Antibody Fv design against a putative Bacillales lipoprotein

A histidine on a beta strand marks this site on a putative lipoprotein from Bacillales: in the starting Fv model, light-chain aromatic rings gather around it while a light-chain loop pairs with its backbone. The heavy chain faces a second histidine set among acidic residues. All structures and effects described here come from computation and are plausible predictions, untested by experiment.

Target sequence: MKKIVIPTLSIILLFGCSYEDEQDELGELSSEPLEVEIFLEPDVQVDESVEVETEVTQGGKPVDDAHEVEFEIRVADTEEGIFIEAEPQGDGIYSISYSFAEDGIYEVQSHVTARGMHIMPVETVKVHP

Starting Fv: VH: EVKLLESGPGLVQPSQTLSLTCTVSGFSLTSRAVSWVRQPPGKGLEWIAAITGAGSTDYNSALKSRLSINRDTSKSQVFLKMNSLQTEDTAIYFCTRMSFGEDGGYWGPGTMVTVSS VL: DIQMTQSPPSLSASLGDKVTITCQASQDINIALAWYQQKPGKAPRQLIRYASKLVLGTPSRFSGSGSGRDFSFSISNVASEDIASYYCLQFKFLQTFGAGTKLEIK

The two are predicted to dock like this:
């Protein structure tokens, strides 16, 4: 607890959510960047059911209290896609089960709102006939 | 159908504590965050607090020292308290399940709170 | 906190006009911007998300564009039901709304 009192970056309201933790504890935890990563098989088959996961951490700790987590799935290089709400699995993991109806190259983007931040990494998946 | 409905005292005096209730239906409070947004007469919207599906709380930093948000998940109710009211706290208070997904979220109709002697 | 500078504060249009409202963020927010419509006495309604994507049920005469710090919202073929105030909202960081634009029909 006391060992993590390092403000690793500018604390001024870098995030708009510079809430003091609670009273006297640790206002600094909110200054750590939110880390979001997608886990997805890079090659899948049409009609195959796959798990798509996003891991959310802050300062190396899992974030299980996101306000909203969704996956956007779209054909690569297009704006049109669908949004699917993810289910929390614990340990900072949020997931959906999905199957692609058509072959092609897709982008899967997670949209994570947590801790006063919105982080939206993207991964590519190739769907084989 | 998702619905949210605010209720509150209407008129309160300066220095008193505001207590507002948001009653929700069509979803579980353990599955989605609920936020409070207020709007002073003739002015813009201000996000003030949220409670997540996991039960953690977030507050507007300028108001944090006077706010508390709680819930009773078995009654589908979210509660907002604001201490040390001033006339500048006069506003319509909305509860909302804000979302940036395809449906664009859900809002209650709002409840007017007037802080006046 | 991120300041959102919205312009103009009000505007008057004839039916069938095209109108444009702008928001500028005090720092880069990528595409984490939404546009809301609020009719008098009603709750806000989200029309646009992620700067340019229509919320389900938003008429196609509404549009949005921009990224980074500069954003535009347009109504083509303005109709009488478009009388409202319009607000941008950034959600890259702790949420902040623009000051709003009141649209009147003359």
């Amino acid at each position: 607890m006391k060992k993590i009192v390092i403000p690793t970056l500018s604390i001024i309201l870098l995030f708009g959510c510079s809430y003091e933790d609670e009273q006297d504890e640790l206002g600094e935890l909110s200054s750590e960047p939110l880390e979001v990563e997608i886990f997805l098989e890079p090659d899948v088959q049409v009609d195959e059911s796959v798990e798509v996961e996003t891991e959310v951490t802050q300062g190396g700790k899992p974030v299980d209290d996101a306000h909203e987590v969704e996956f956007e799935i779209r054909v690569a290089d297009t704006e049109e896609g669908i949004f699917i709400e993810a289910e929390p699995q614990g340990d900072g993991i949020y997931s959906i089960s999905y199957s692609f109806a058509e072959d092609g190259i897709y982008e899967v983007q997670s949209h994570v709102t947590a801790r006063g931040m919105h982080i939206m990494p993207v991964e590519t998946v190739k769907v084989h006939p | 159908e998702v619905k949210l409905l605010e209720s509150g005292p209407g008129l309160v005096q300066p220095s008193q504590t505001l207590s507002l209730t948001c009653t929700v239906s069509g979803f579980s409070l353990t599955s989605r965050a609920v936020s409070w947004v207020r709007q002073p007469p003739g002015k813009g919207l201000e996000w003030i607090a949220a409670i997540t599906g996991a039960g953690s709380t977030d507050y507007n930093s300028a108001l944090k020292s006077r706010l508390s948000i709680n819930r009773d998940t078995s009654k589908s109710q979210v509660f907002l308290k604001m201490n040390s009211l001033q006339t500048e706290d006069t506003a319509i208070y909305f509860c909302t399940r804000m979302s940036f997904g395809e449906d664009g979220g859900y809002w209650g109709p709002g409840t007017m709170v007037t802080v006046s002697s | 906190d991120i300041q959102m500078t919205q312009s103009p504060p009000s505007l008057s249009a004839s039916l069938g006009d095209k109108v444009t409202i702008t928001c500028q963020a005090s720092q880069d927010i990528n595409i984490a911007l939404a546009w809301y419509q609020q009719k008098p006495g009603k709750a806000p309604r989200q029309l646009i998300r992620y700067a340019s994507k229509l919320v389900l049920g938003t008429p196609s005469r509404f549009s949005g564009s921009g990224s980074g710090r500069d954003f535009s919202f347009s109504i083509s073929n303005v109709a009488s039901e478009d009388i409202a105030s319009y607000y941008c909202l950034q959600f890259k960081f702790l949420q902040t709304f623009g000051a709003g634009t009141k649209l009147e029909i003359k």

Numbering runs sequentially along each chain and follows no antibody scheme. Fv residues are marked heavy or light, and all others belong to the target, including those two histidines, H118 and H67. Each variant is made from the current lead, initially the starting Fv, and compared with it.

Light I31V shortens a CDR-L1 side chain that rests against M120. The variant is predicted to behave as a binder roughly equivalent to the current lead, and it is not kept. Valine still reaches M120, so the extra carbon of isoleucine seems to add little.

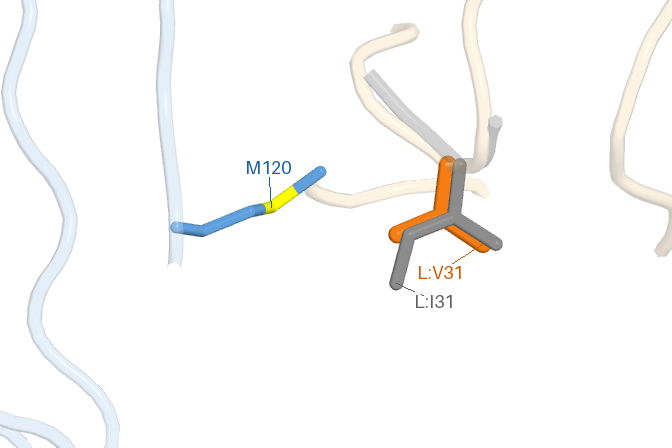
Light I31V beside target M120, with the old side chain in gray, the new one in orange and target residues in blue. Each close-up shows one of several predicted models, with close polar atoms joined by dashes; the description keeps to bonds found in a majority of the models.

Heavy F100W and light R49Y come together. Heavy F100, in CDR-H3, hydrogen-bonds through its backbone to E68, and light R49, in the framework, lies against F83. Predicted binding after the pair is much weaker. No reliable bound arrangement emerges, so there are no new contacts to read. Either new ring could crowd the interface, but their effects cannot be separated.

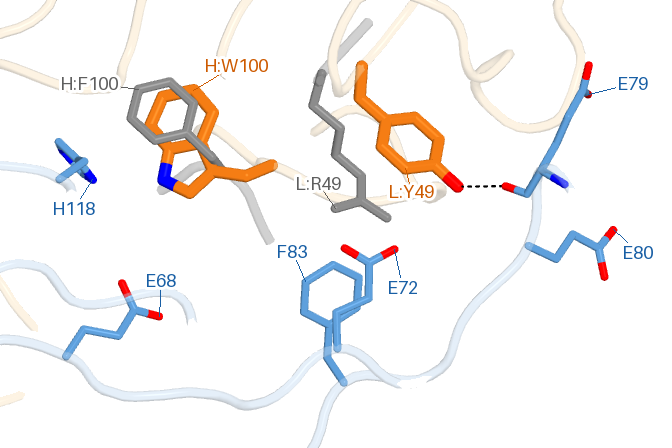
Heavy F100W and light R49Y, with target residues including E68, E72, F83 and H118.

Heavy G101V adds a side chain to a CDR-H3 residue whose backbone bonds to E70. Introduce it and what you get is a large decline in predicted binding. The Fv can no longer be placed with confidence. The loop may need a backbone shape that glycine allows, or it may have no room for valine.

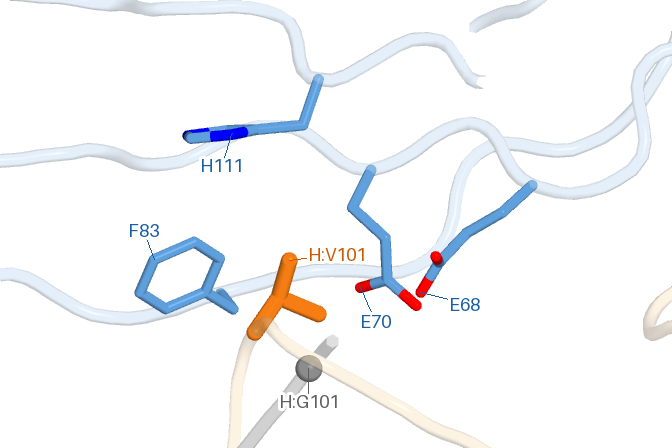
Heavy G101V, shown with target E68, E70, F83 and H111.

Light K92F replaces a CDR-L3 lysine that hydrogen-bonds to the backbone of H118. In the model, this variant behaves as a severely compromised binder. The bond between the backbones survives, but the lysine's additional bond is gone and the Fv shifts, bringing light F93 against G116 and M117. A phenyl ring cannot donate a hydrogen bond, and the new packing apparently fails to compensate.

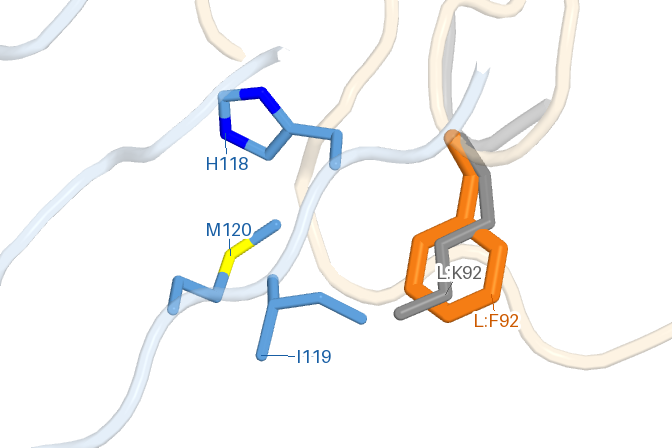
Light K92F next to target H118, I119 and M120.

Heavy D58L changes a CDR-H2 aspartate that hydrogen-bonds to H67. Binding after this mutation is predicted to be stronger, and the variant becomes the current lead. The Fv repositions, with the leucine settling against L29, R115 and G116. H67 gains contact with heavy R32 and a bond to the backbone of heavy A33. D65 exchanges its bond with heavy S56 for one with heavy T52, while heavy E102 loses its bond to the F83 backbone. Nonpolar packing probably helps, as may removing a negative charge near an acidic surface.

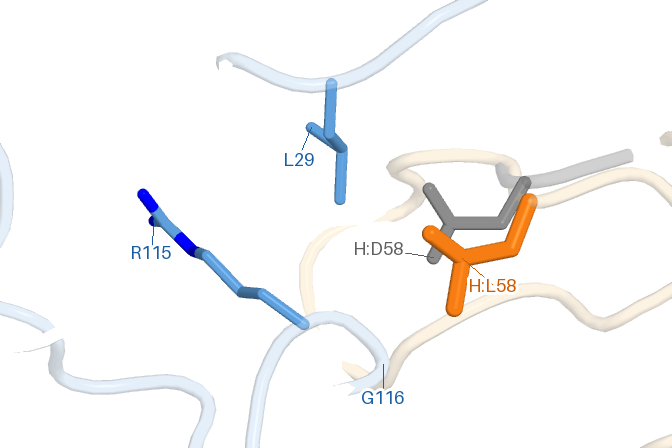
Heavy D58L with target L29, R115 and G116, the old binder laid onto the new pose.

Heavy S99T adds a methyl group to the CDR-H3 serine that bonds to E68. Make this mutation and the result is a steep decline in computed binding. Threonine keeps the bond, but the Fv moves. New backbone bonds run from heavy A54 to D65 and heavy G101 to E68, while heavy T52 loses its bond to D65, heavy K64 its salt bridge with E28, and light I31 its contact with M120. The branch may fit only at the expense of contacts elsewhere.

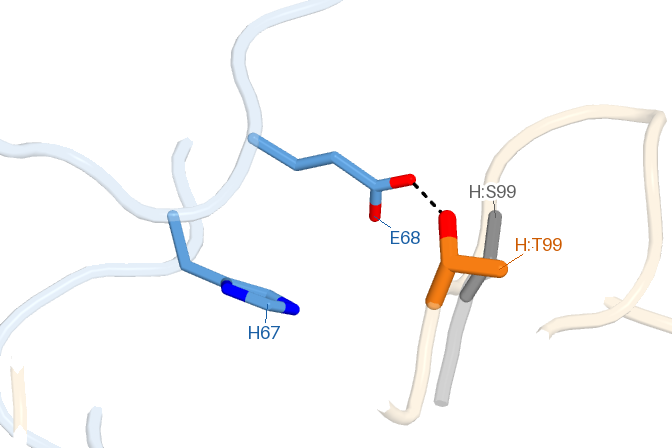
Heavy S99T alongside target H67 and E68.

Heavy L58F and heavy S99Y put rings in place of the leucine touching L29, R115 and G116 and the serine bonded to E68. The variant is expected to behave as a badly compromised binder. Its placement on the target is uncertain. Tight space at heavy 99 would fit both this result and the threonine one, although the phenylalanine may contribute too.

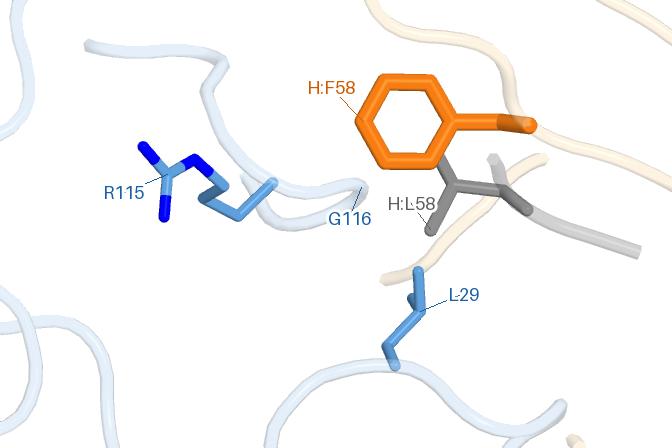
Heavy L58F among target L29, R115 and G116.

Light F93W enlarges a CDR-L3 ring that leans on M117. Modelled binding afterward is about the same, so the current lead stands. Tryptophan keeps M117 and also touches G116, an addition apparently too modest to matter in this setting.

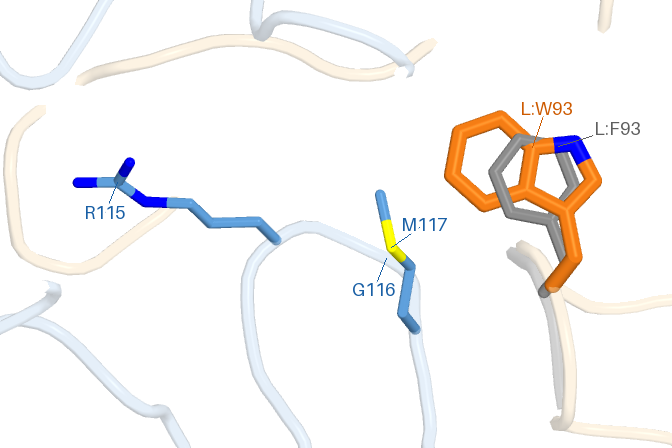
Light F93W near target R115, G116 and M117.

Light I31S, light Y50W and light F93L alter all three light-chain CDRs. Light I31 touches M120, light Y50 sits against F83, H111 and H118, and light F93 meets M117. Introduce them together and what you get is a large predicted decline in binding. The model offers no dependable complex. Lost nonpolar surface at light 31 and 93 or excess bulk at light 50 could each be responsible.

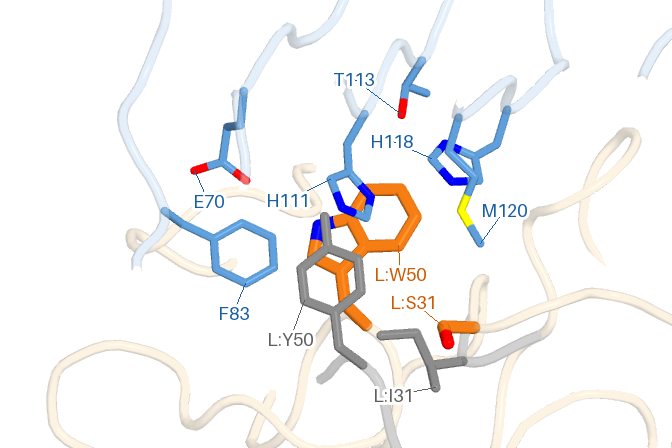
Light Y50W and light I31S, with target residues including F83, H111, H118 and M120.

Heavy M98L and light L94Y change residues that engage the target through their backbones, heavy M98 with H67 and light L94 with G116. This variant is predicted to behave as an improved binder, and both mutations pass into the current lead. The backbone bonds persist, and the tyrosine now also lies against G116. Glycine leaves its backbone open to a flat ring, which could explain the gain, but the heavy-chain leucine may also help by shaping CDR-H3.

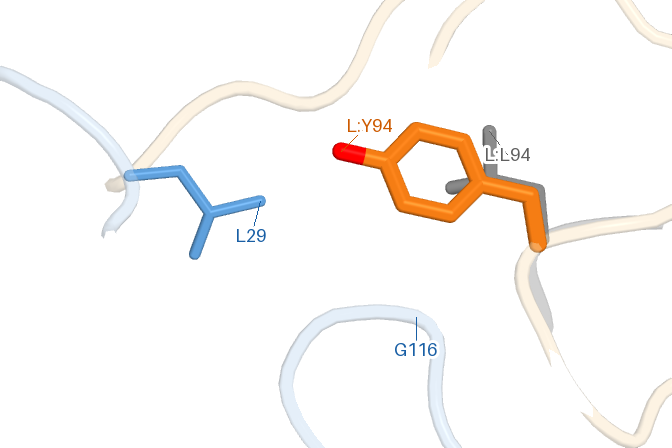
Light L94Y with target L29 and G116.

Heavy S99T is combined with light Y50F and light Y94F. In the current lead, heavy S99 bonds to E68, light Y50 bonds to H111 while touching it, F83 and H118, and light Y94 lies on G116 and pairs with its backbone. Computed binding after these mutations is far weaker. The E68 and G116 contacts and the ring packing remain, but the H111 bond disappears. Heavy S56 gains a bond to D65, while H67 loses its heavy R32 contact and heavy A33 bond, and heavy L58 leaves L29. The threonine is a likely contributor, given its earlier result alone.

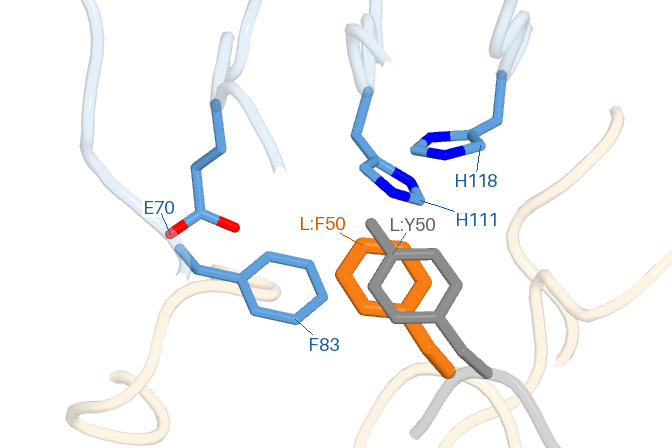
Light Y50F, shown with target E70, F83, H111 and H118.

Light Y50F alone removes just the CDR-L2 hydroxyl that bonds to H111. Introduce it and predicted binding declines. The ring still meets F83, H111 and H118, but the Fv shifts. Heavy S56 takes over the D65 bond from heavy T52, and H67 again loses its heavy R32 contact and heavy A33 bond. The hydroxyl seems to help hold the orientation of the whole Fv.

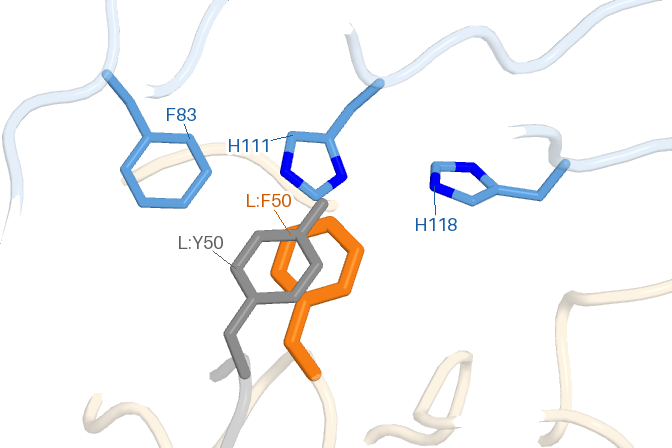
Light Y50F against target F83, H111 and H118.

Heavy L58I, heavy S99H and light F91Y replace the leucine on L29 and R115, the serine bonded to E68, and a phenylalanine beside H118. The modelled variant behaves as a greatly compromised binder. With no trustworthy structure, contacts cannot explain the loss. It is consistent with heavy 99 needing a small residue, and says little about the other two mutations individually.

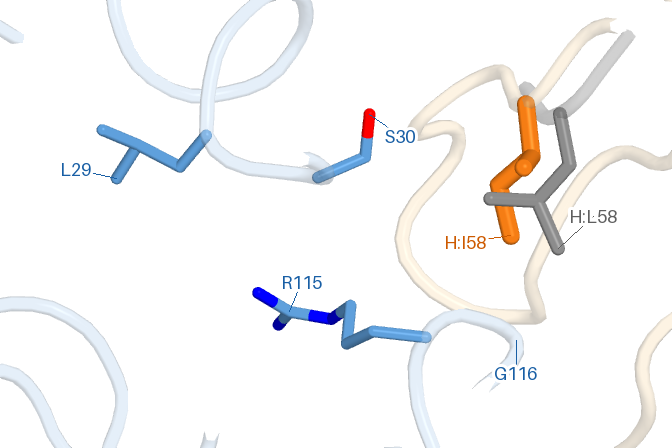
Heavy L58I near target L29, S30, R115 and G116.

Heavy R32Y replaces a CDR-H1 arginine that touches H67 and forms a salt bridge with E85. Binding after the mutation is predicted to be weaker. Tyrosine preserves the H67 contact but has no positive charge to offer E85, which probably accounts for the difference.

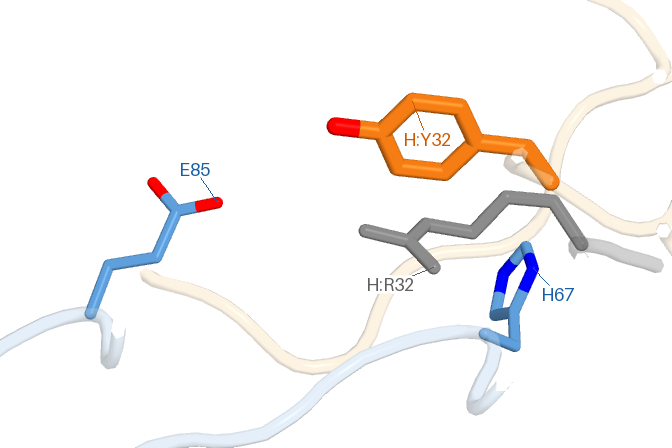
Heavy R32Y with target H67 and E85.

Light R49L removes a framework arginine that, in the current lead, forms a salt bridge with E70. Put leucine there and what you get is a sharp decline in modelled binding. It makes no lasting contact with the target, and heavy R32 also loses its contact with H67. Both the reach and the charge of arginine appear useful at this acidic patch.

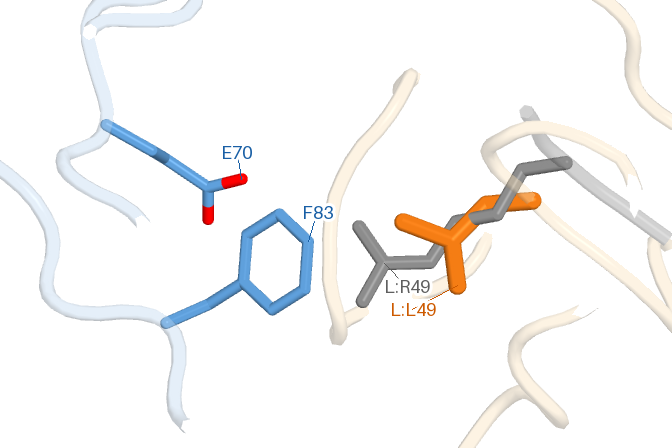
Light R49L beside target E70 and F83.

Heavy S31D, heavy S56G and light F93W are made together. Heavy S31 only grazes A66 and H67, heavy S56 just brushes L26, and light F93 rests on M117. The variant is predicted to behave as an improved binder and becomes the current lead. Heavy D31 stays marginal, heavy G56 skims L26, G27 and L29, and light W93 spans target S31, P33 and M117. Heavy A54 and heavy G55 gain backbone-to-backbone bonds with L26 and G27 respectively, and the alanine also nestles against L26. Glycine may let CDR-H2 fit along this target loop. Tryptophan made little difference alone in an earlier lead, so any benefit may depend on its surroundings, and no single mutation can be credited.

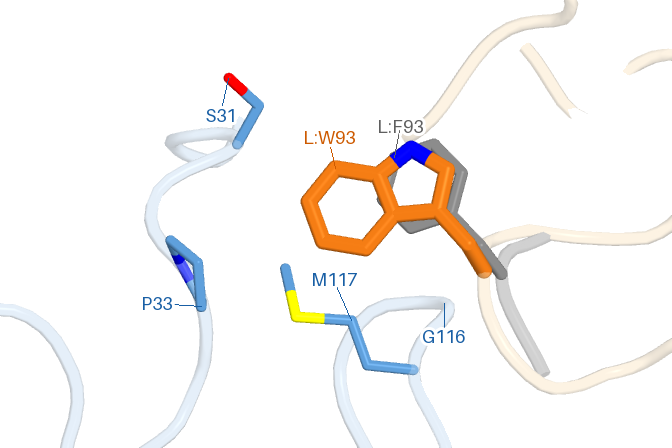
Light F93W with target S31, P33, G116 and M117.

This lead is the best design overall and is predicted to bind far better than the starting Fv. It carries heavy S31D, S56G, D58L and M98L, with light F93W and L94Y.

Final Fv: VH: EVKLLESGPGLVQPSQTLSLTCTVSGFSLTDRAVSWVRQPPGKGLEWIAAITGAGGTLYNSALKSRLSINRDTSKSQVFLKMNSLQTEDTAIYFCTRLSFGEDGGYWGPGTMVTVSS VL: DIQMTQSPPSLSASLGDKVTITCQASQDINIALAWYQQKPGKAPRQLIRYASKLVLGTPSRFSGSGSGRDFSFSISNVASEDIASYYCLQFKWYQTFGAGTKLEIK

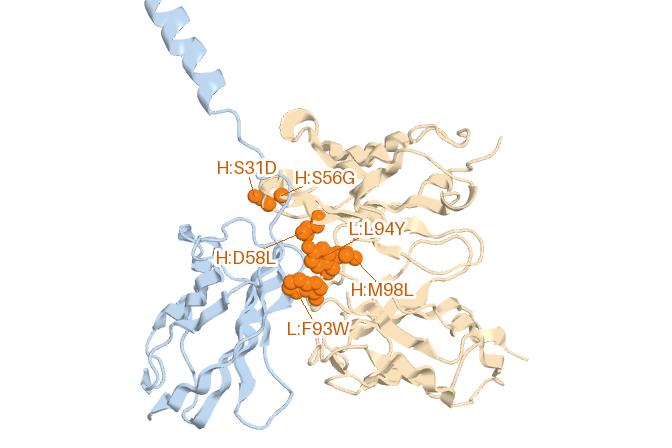
The whole final complex, with the target in pale blue, the binder in pale orange and side chains that differ from the start as orange spheres.

The predictions favor a binder that meets this target's glutamates with long, positive side chains, above all light R49 at E70 and then heavy R32 at E85. Heavy K64 and heavy R71 also pair with E28 and E25, though no variant tests them. Among F83, H111 and H118, light 50 does best as tyrosine, which supplies both a ring and a hydroxyl. Heavy 58 prefers leucine to aspartate beside L29 and R115, and light 31 accepts isoleucine or valine against M120. Large aromatics at light 93 and 94 suit the surface around P33, G116 and M117, although their gains appear only alongside other mutations.

Much of the remaining modelled interface rests on backbone hydrogen bonds: CDR-H2 with L26 to L29, CDR-H3 with H67 and E68, and CDR-L3 with G116 and H118. Here the predictions favor keeping serine at heavy 99, glycine at heavy 101 and lysine at light 92, with glycine at heavy 56 a possible help. They argue against added bulk at heavy 99 or 101, a phenyl ring at light 92, loss of the light Y50 hydroxyl, and uncharged replacements for light R49 or heavy R32.